Target, a DUF1450 domain-containing protein from Clostridium: MALHFCENNEYTDAAIEVLKKDIPESEINVEGCLGRCGECFCSGIAIINGNDATGDSLEELLEDIIKNLN

Starting nanobody, numbered sequentially along the chain: EVQLVESGGGLVQPGGSLRLSCAASDYTLSDHIVGWYRQAPGKGREFVAAIFYAGYTVYADSVKGRFTISRDNSKNTVYLQMNSLRAEDTAVYYCAAFISGGSDWSYWGQGTQVTVSS

Backbone model:
Amino acid sequence: MALHFCENNEYTDAAIEVLKKDIPESEINVEGCLGRCGECFCSGIAIINGNDATGDSLEELLEDIIKNLN
Amino acid sequence: EVQLVESGGGLVQPGGSLRLSCAASDYTLSDHIVGWYRQAPGKGREFVAAIFYAGYTVYADSVKGRFTISRDNSKNTVYLQMNSLRAEDTAVYYCAAFISGGSDWSYWGQGTQVTVSS
């Protein structure tokens, strides 16, 4: 599994705090903008297994990450 | 072999309540993300709620304020308290556990039927 966050997104640190006991740190990557620079500064965004997850809150972002688990 | 077993389903009147349980026999649920999904006849599986190792909870919009997911580590069980039930909540409810190192939910239960009907 590959989980990627934007470095400058306001939700990244909080999302990782929730996830770090469930997902190994070797599978969590923090990068610049993920090719989604607009979203990285405007709303929560992550990429999980090549799919976008987004949210306007930490809860919505985490919910969308969970929904991208098959 | 790891098995998840759901229980607590049944027939209930609109406005009623049920509590679903998800128990595991061969591993500790408290170390994993545990989620509830549901599937009504002829529809796809729909996310309901999840609880993370850290205790953070997330809910689908359709159930917020009515459903509560919780974990009892002493019993190795995750619960879904369902209040103010509606006809549209009728479905087979599945629990699932995510174990790190995979890309998908690692284990699924067999499902428990919830029917909301007058």
């Amino acid at each position: 599994m590959a989980l990627h966050f934007c470095e400058n997104n306001e939700y990244t640190d909080a999302a990782i705090e929730v996830l770090k006991k469930d997902i190994p740190e070797s599978e969590i990557n923090v990068e610049g903008c993920l090719g989604r620079c607009g979203e990285c500064f405007c709303s929560g965004i992550a990429i999980i297994n090549g799919n976008d997850a987004t949210g306007d809150s930490l809860e919505e972002l985490l919910e969308d990450i969970i929904k991208n688990l098959n | 072999e790891v098995q998840l077993v759901e229980s607590g389903g049944g027939l209930v009147q609109p406005g009623g309540s049920l509590r679903l349980s998800c128990a595991a026999s061969d591993y500790t649920l408290s170390d994993h993300i545990v989620g509830w999904y549901r599937q009504a006849p002829g529809k796809g599986r729909e996310f309901v709620a999840a609880i993370f190792y850290a205790g953070y909870t997330v809910y689908a919009d359709s159930v917020k304020g009515r459903f509560t997911i919780s974990r009892d580590n002493s019993k190795n069980t995750v619960y879904l308290q369902m209040n103010s039930l509606r006809a549209e909540d009728t479905a087979v409810y599945y629990c699932a556990a995510f174990i790190s190192g995979g890309s998908d939910w690692s284990y699924w239960g067999q499902g428990t039927q919830v029917t909301v009907s007058s």

All structures and binding outcomes here are computed predictions, not measurements.

## Variant 1

What happens when the starting nanobody takes I33E in CDR1, F52Y and V58K in CDR2, and S103D in CDR3?

Result: It is predicted to bind far worse, so the starting design remains the current lead. In that design, binder I33 lies against target D22 and I66, while binder F52 covers a hydrophobic patch on the target's helices: V18, L19, L62 and I66. Adding charge and polarity here may be costly, but the variant has no reliable pose and no single mutation can be blamed.

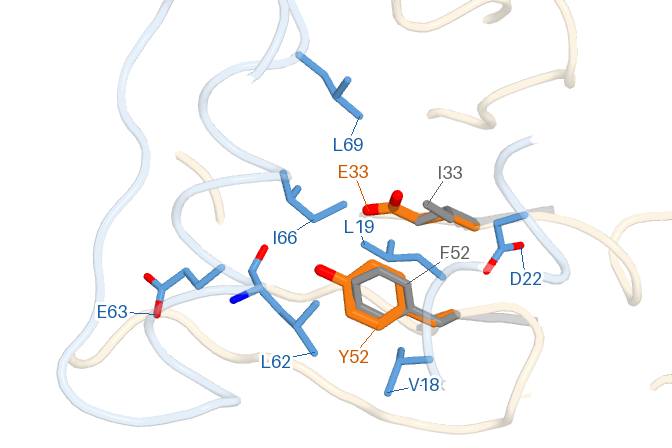
F52Y and I33E laid onto the earlier pose near target V18, D22, L62 and I66, with old side chains gray, new ones orange and target residues blue. Each close-up shows one of several predicted models, with close polar atoms joined by dashes; the text goes by what most predictions agree on, which may be fewer bonds.

## Variant 2

How does I33E fare alone?

Result: It ranks far worse, and its placement on the target is uncertain. Glutamate at binder position 33 would put a negative charge beside the target's acidic D22 and nonpolar I66. Charge repulsion and the loss of hydrophobic packing are the likely costs.

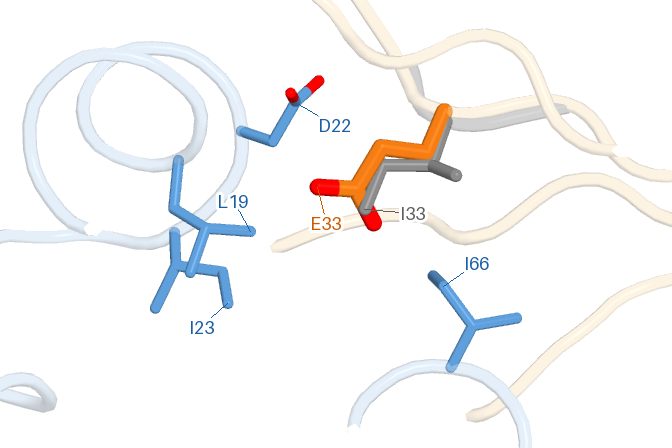
I33E laid onto the earlier pose beside target L19, D22, I23 and I66.

## Variant 3

What does the single CDR2 mutation F52N do?

Result: Predicted binding is far worse, with no dependable pose. Asparagine is small and polar, so it probably cannot replace the phenyl ring's packing against target V18, L19, L62 and I66. Those side chains also offer its amide no hydrogen-bond partner.

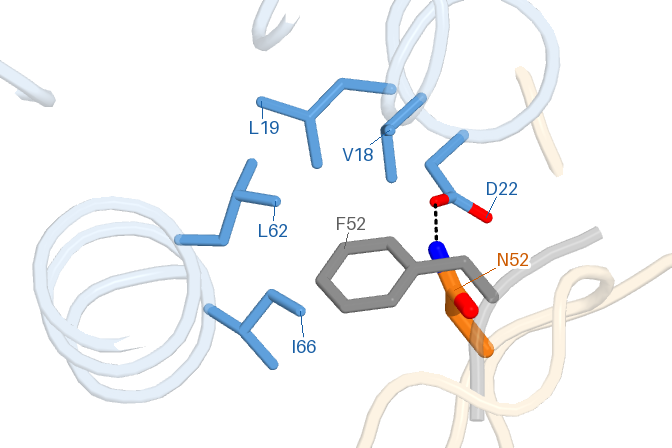
F52N among target V18, L19, D22, L62 and I66.

## Variant 4

How does Y53P, one position further along CDR2, compare with the current lead?

Result: It ranks worse. Binder Y53 rests against target K21 and hydrogen-bonds through its backbone to target D22. Proline lacks a backbone NH and restricts loop shape, so it may disrupt that bond, although the new pose is too uncertain to tell.

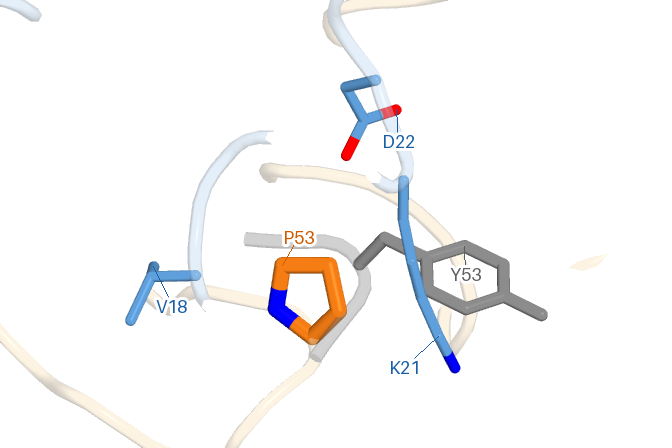
Y53P beside target V18, K21 and D22.

## Variant 5

What follows from F52K and V58Y in CDR2, together with G101Y and S103T in CDR3?

Result: This variant is predicted to bind worse and cannot be placed with confidence. Lysine would bring a charge to the hydrophobic patch under binder F52, and tyrosine may crowd the spot where binder V58 meets target E59 and E63. Neither effect can be separated from those of the CDR3 mutations.

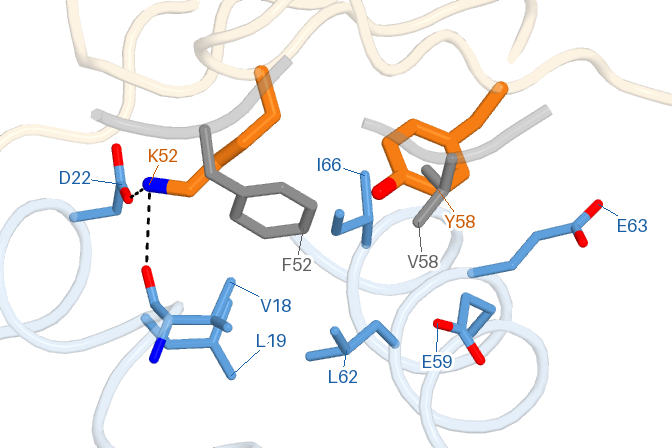
F52K and V58Y with target V18, L19, E59, L62, E63 and I66.

## Variant 6

Where does a design carrying F52V, Y53R and Y56I in CDR2 and S103D in CDR3 rank?

Result: It ranks far worse than the current lead. Binder F52 and Y56 both reach target V18 and L62, with the tyrosine extending to target L58 and E59. Shorter, branched side chains plausibly leave much of this surface uncovered, but no trustworthy pose emerges to confirm it.

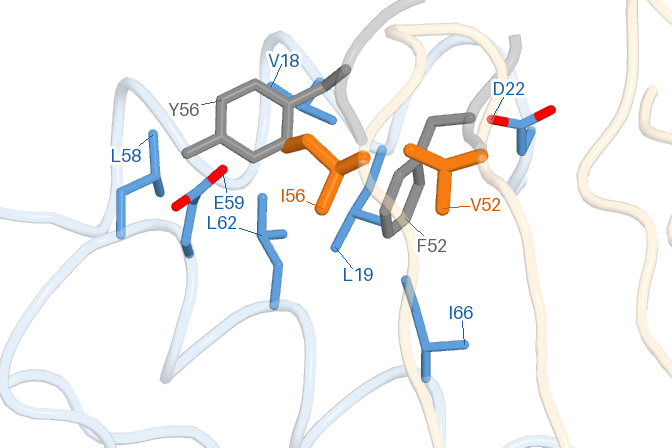
F52V and Y56I with target V18, L19, L58, E59, L62 and I66.

## Variant 7

What is the effect of S100N in CDR3?

Result: The ranking is about the same, and the mutation is not kept. Asparagine lies against target P24 just as serine does, so exchanging these small polar side chains appears to add nothing.

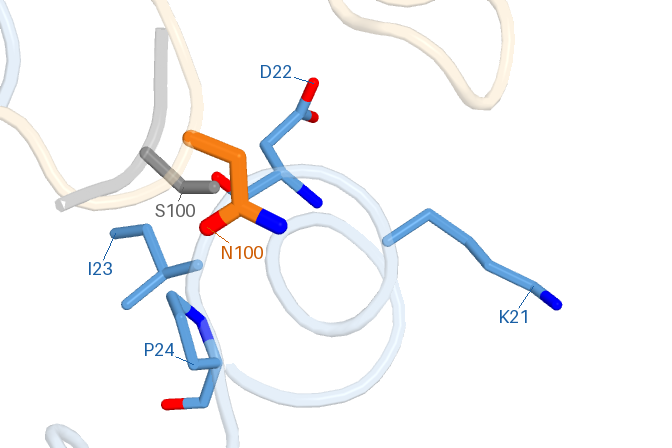
S100N near target K21, D22, I23 and P24.

## Variant 8

How does the CDR1 mutation I33L fare?

Result: It is predicted to bind better and becomes the current lead. Binder L33 keeps the backbone hydrogen bond to target D22 and the packing against target D22 and I66. These unchanged contacts do not explain the gain. Leucine branches further from the backbone than isoleucine and may simply fit more comfortably.

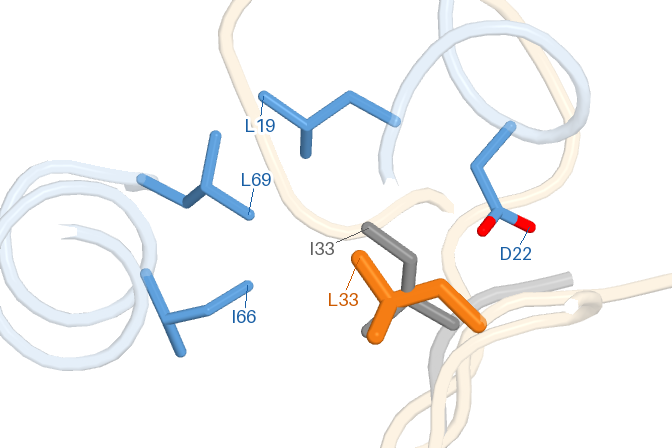
I33L beside target L19, D22, I66 and L69.

## Variant 9

With L33 in place, what comes of F52R and Y56V in CDR2 plus S100K and G102A in CDR3?

Result: The combination ranks far worse and has no well-defined pose. Binder S100 and G102 only graze the target in the current lead, so suspicion falls on CDR2. There, arginine would face nonpolar side chains, and valine could not reproduce the hydrogen bond that binder Y56 now makes to the backbone of target E59.

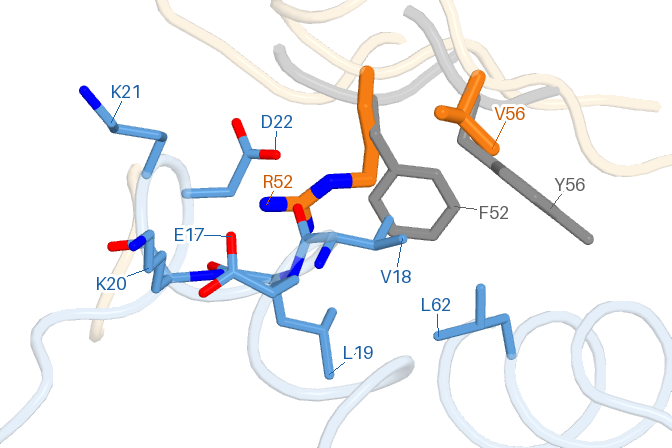
F52R and Y56V laid onto the earlier pose near target V18, L19, D22 and L62.

## Variant 10

What happens with F52L and V58I in CDR2 and G102L and D104Y in CDR3?

Result: Predicted binding is worse. Binder L52 still reaches target V18 but loses phenylalanine's contacts with target L19, L62 and I66. Binder I58 trades target E59 for L62 while keeping E63, binder L102 finds no stable partner, and binder Y104 stays against target N70. The thinner packing suggests that position 52 needs size as well as hydrophobicity, though F52L is not tested alone.

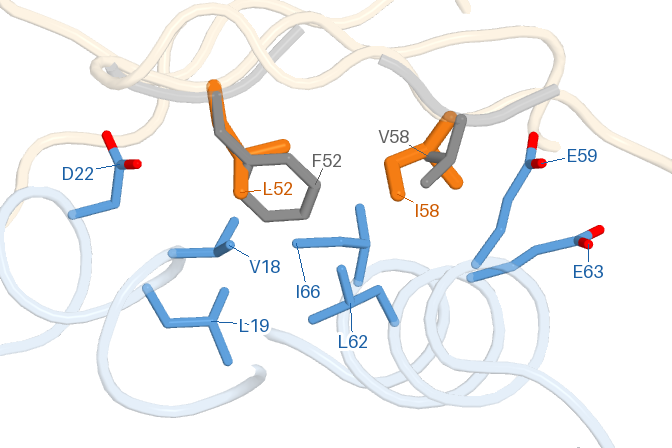
F52L and V58I with target V18, L19, E59, L62, E63 and I66.

## Variant 11

How does the current lead respond to L33D, F52Y, S100N and D104L, spread across all three CDRs?

Result: It is predicted to bind far worse, and the new contacts cannot be read reliably. L33D would set a carboxylate next to target D22, as I33E would in variant 2. That makes it a likely contributor, although the other mutations may add to the loss.

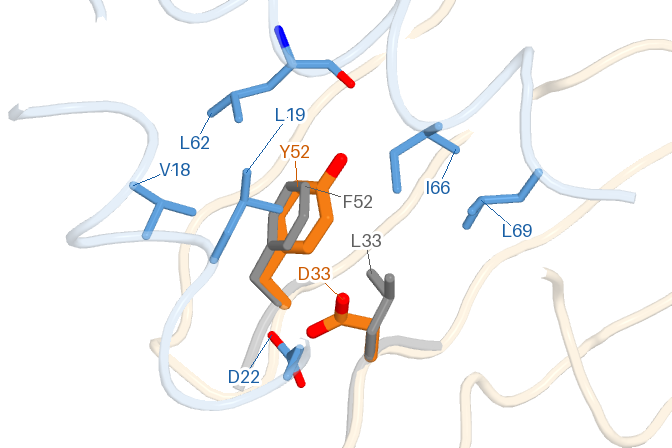
F52Y and L33D laid onto the earlier pose near target V18, D22, L62 and I66.

## Variant 12

What do H32K in CDR1, V58E in CDR2, and G102Y and D104Y in CDR3 do together?

Result: They make the design rank far worse, leaving its position on the target unresolved. Binder V58 sits against target E59 and E63, so a glutamate there could be repelled by both. Binder H32 and G102 make only glancing contact, but replacing them could also reshape their loops.

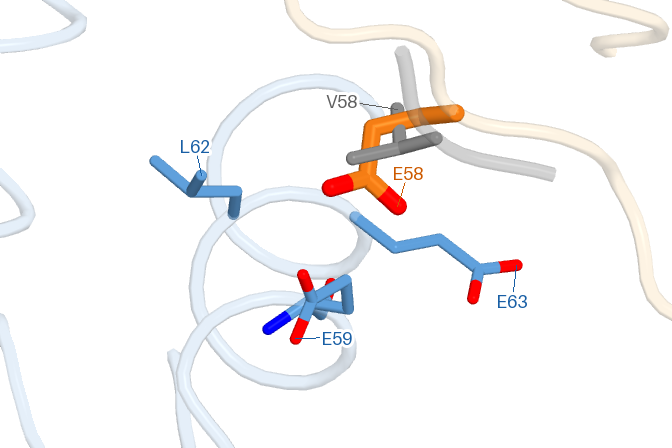
V58E beside target E59, L62 and E63.

## Variant 13

Where do L33V in CDR1, F52Y and Y53D in CDR2, and G102L in CDR3 leave the design?

Result: It ranks worse. Binder Y52 retains the hydrophobic patch and adds a hydrogen bond to the backbone of target L62, while binder A54 and V58 gain packing on target V18 and L62, respectively. However, the shorter binder V33 no longer reaches target I66, and binder D53 puts a like charge close to target D22. Those costs may outweigh the gains. Binder L102 only brushes target M1.

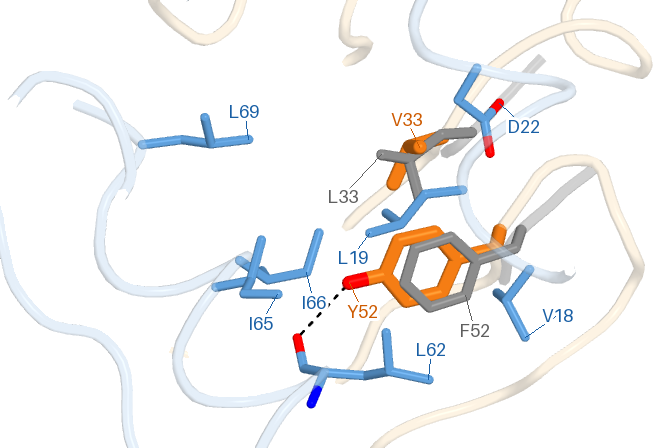
F52Y and L33V with target V18, L19, D22, L62 and I66.

## Variant 14

What is predicted for D31K and L33G in CDR1 combined with F52M and V58Y in CDR2?

Result: Binding is expected to be far worse. Glycine removes the side chain with which binder L33 meets target D22 and I66, and methionine replaces the flat ring at position 52 with a flexible chain. Both could loosen the hydrophobic center of the interface, but without a credible pose the cause stays open.

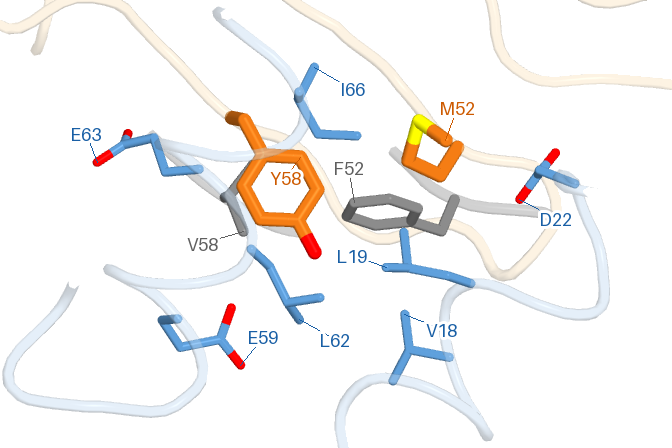
F52M and V58Y with target V18, L19, E59, L62, E63 and I66.

## Variant 15

How do Y56N and T57N in CDR2, with S103Q and W105M in CDR3, affect the ranking?

Result: The variant ranks worse. Binder N56 keeps target V18 but gives up target L58, E59 and L62. Binder M105 forms a backbone-to-backbone hydrogen bond with target L69 yet loses tryptophan's packing on target I66 and L69. Binder N57 and Q103 remain marginal, and binder A54 gains contact with target V18. Losing the two aromatic side chains is the most plausible cost.

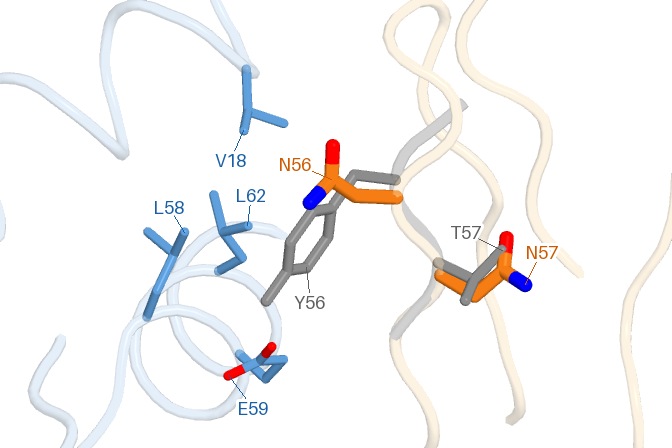
Y56N and T57N near target V18, L58, E59 and L62.

## Variant 16

What happens when CDR2 takes F52W, Y53A, A54S and Y59K?

Result: This design is predicted to bind better, and all four mutations join L33 in the current lead. Binder W52 covers target V18, L19, L62 and I66 and extends to target D22. Binder S54 packs against target V18 and hydrogen-bonds to its backbone. Binder A53 preserves the contact with target K21 and the backbone bond to target D22, suggesting that the tyrosine ring is dispensable.

The backbone of binder K59 bonds to target E59, and binder D104 gains a bond to the backbone of target N70. Broader packing and added hydrogen bonds plausibly help, but the credit belongs to the set.

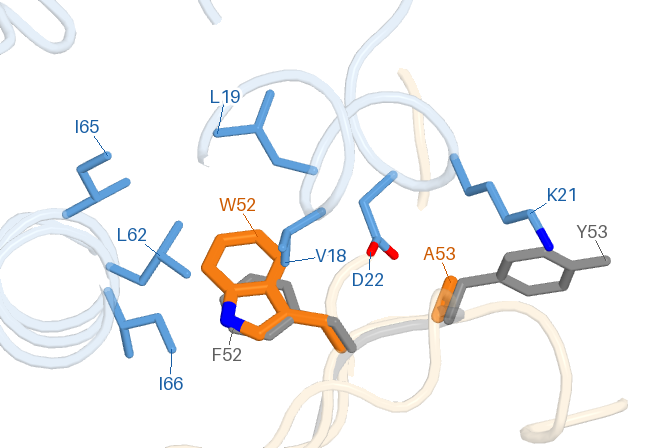
F52W and Y53A with target V18, L19, K21, D22, L62 and I66.

## Variant 17

What happens when CDR3 takes F98L, S103I, D104R and S106G?

Result: The variant ranks better and becomes the current lead. Where serine only skims the target, binder I103 packs against target M1, A2 and I23. Binder R104 loses aspartate's hydrogen bond but lies against target M1 and N70. Binder L98 keeps target D22 and L69 while releasing M1, binder G106 makes no lasting contact, and binder A53 loses its packing on target K21. New hydrophobic contact at the target's N-terminus may explain the gain, perhaps helped by a positive charge facing an acidic protein, though no mutation is isolated.

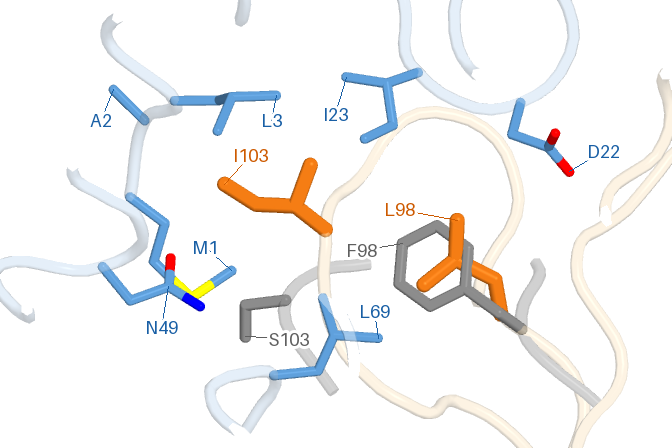
S103I and F98L with target M1, A2, D22, I23 and L69.

## The final design

Variant 17 is the best overall, carrying I33L, F52W, Y53A, A54S, Y59K, F98L, S103I, D104R and S106G. It is predicted to bind far better than the starting nanobody, with moderate confidence in the modelled interface.

Final sequence: EVQLVESGGGLVQPGGSLRLSCAASDYTLSDHLVGWYRQAPGKGREFVAAIWASGYTVKADSVKGRFTISRDNSKNTVYLQMNSLRAEDTAVYYCAALISGGIRWGYWGQGTQVTVSS

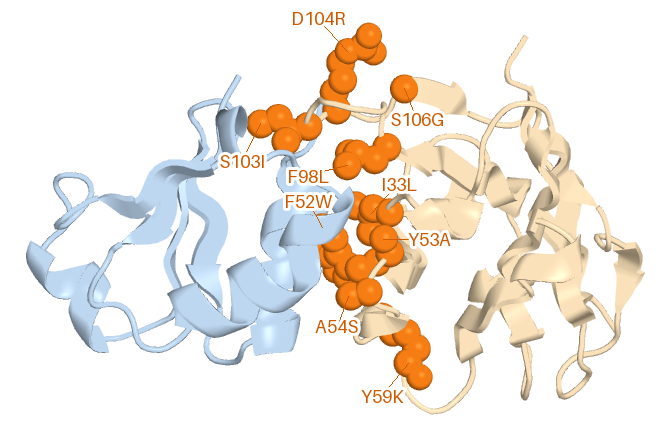
The whole final complex, with the target pale blue, the binder pale orange and side chains that differ from the start as orange spheres.

## What this target wants from a binder

The predictions favor a large aromatic side chain at binder position 52, covering target V18, L19, L62 and I66, and a nonpolar one at position 33 long enough to reach target I66, with leucine the best tried. Around this center, the best design keeps aromatic binder residues: framework F47 against target E63, I66 and K67, Y56 against target V18, L58, E59 and L62, and W105 against target L69.

Polar contacts frame the packing. The binder's backbone at 33 and 53 bonds to target D22, its S54 bonds to the backbone of target V18, and its K59 backbone and framework K64 engage target E59, the latter through a salt bridge. In CDR3, the favored combination extends hydrophobic I103 and positively charged R104 toward the target's termini.

The predictions disfavor acidic side chains near the target's own carboxylates, most clearly at binder position 33 and possibly at 53 and 58. They also disfavor proline at 53 and asparagine at 52. Other nonaromatic residues at 52, and loss of the rings at 56 or 105, look unfavorable too, although that evidence comes only from combined mutations.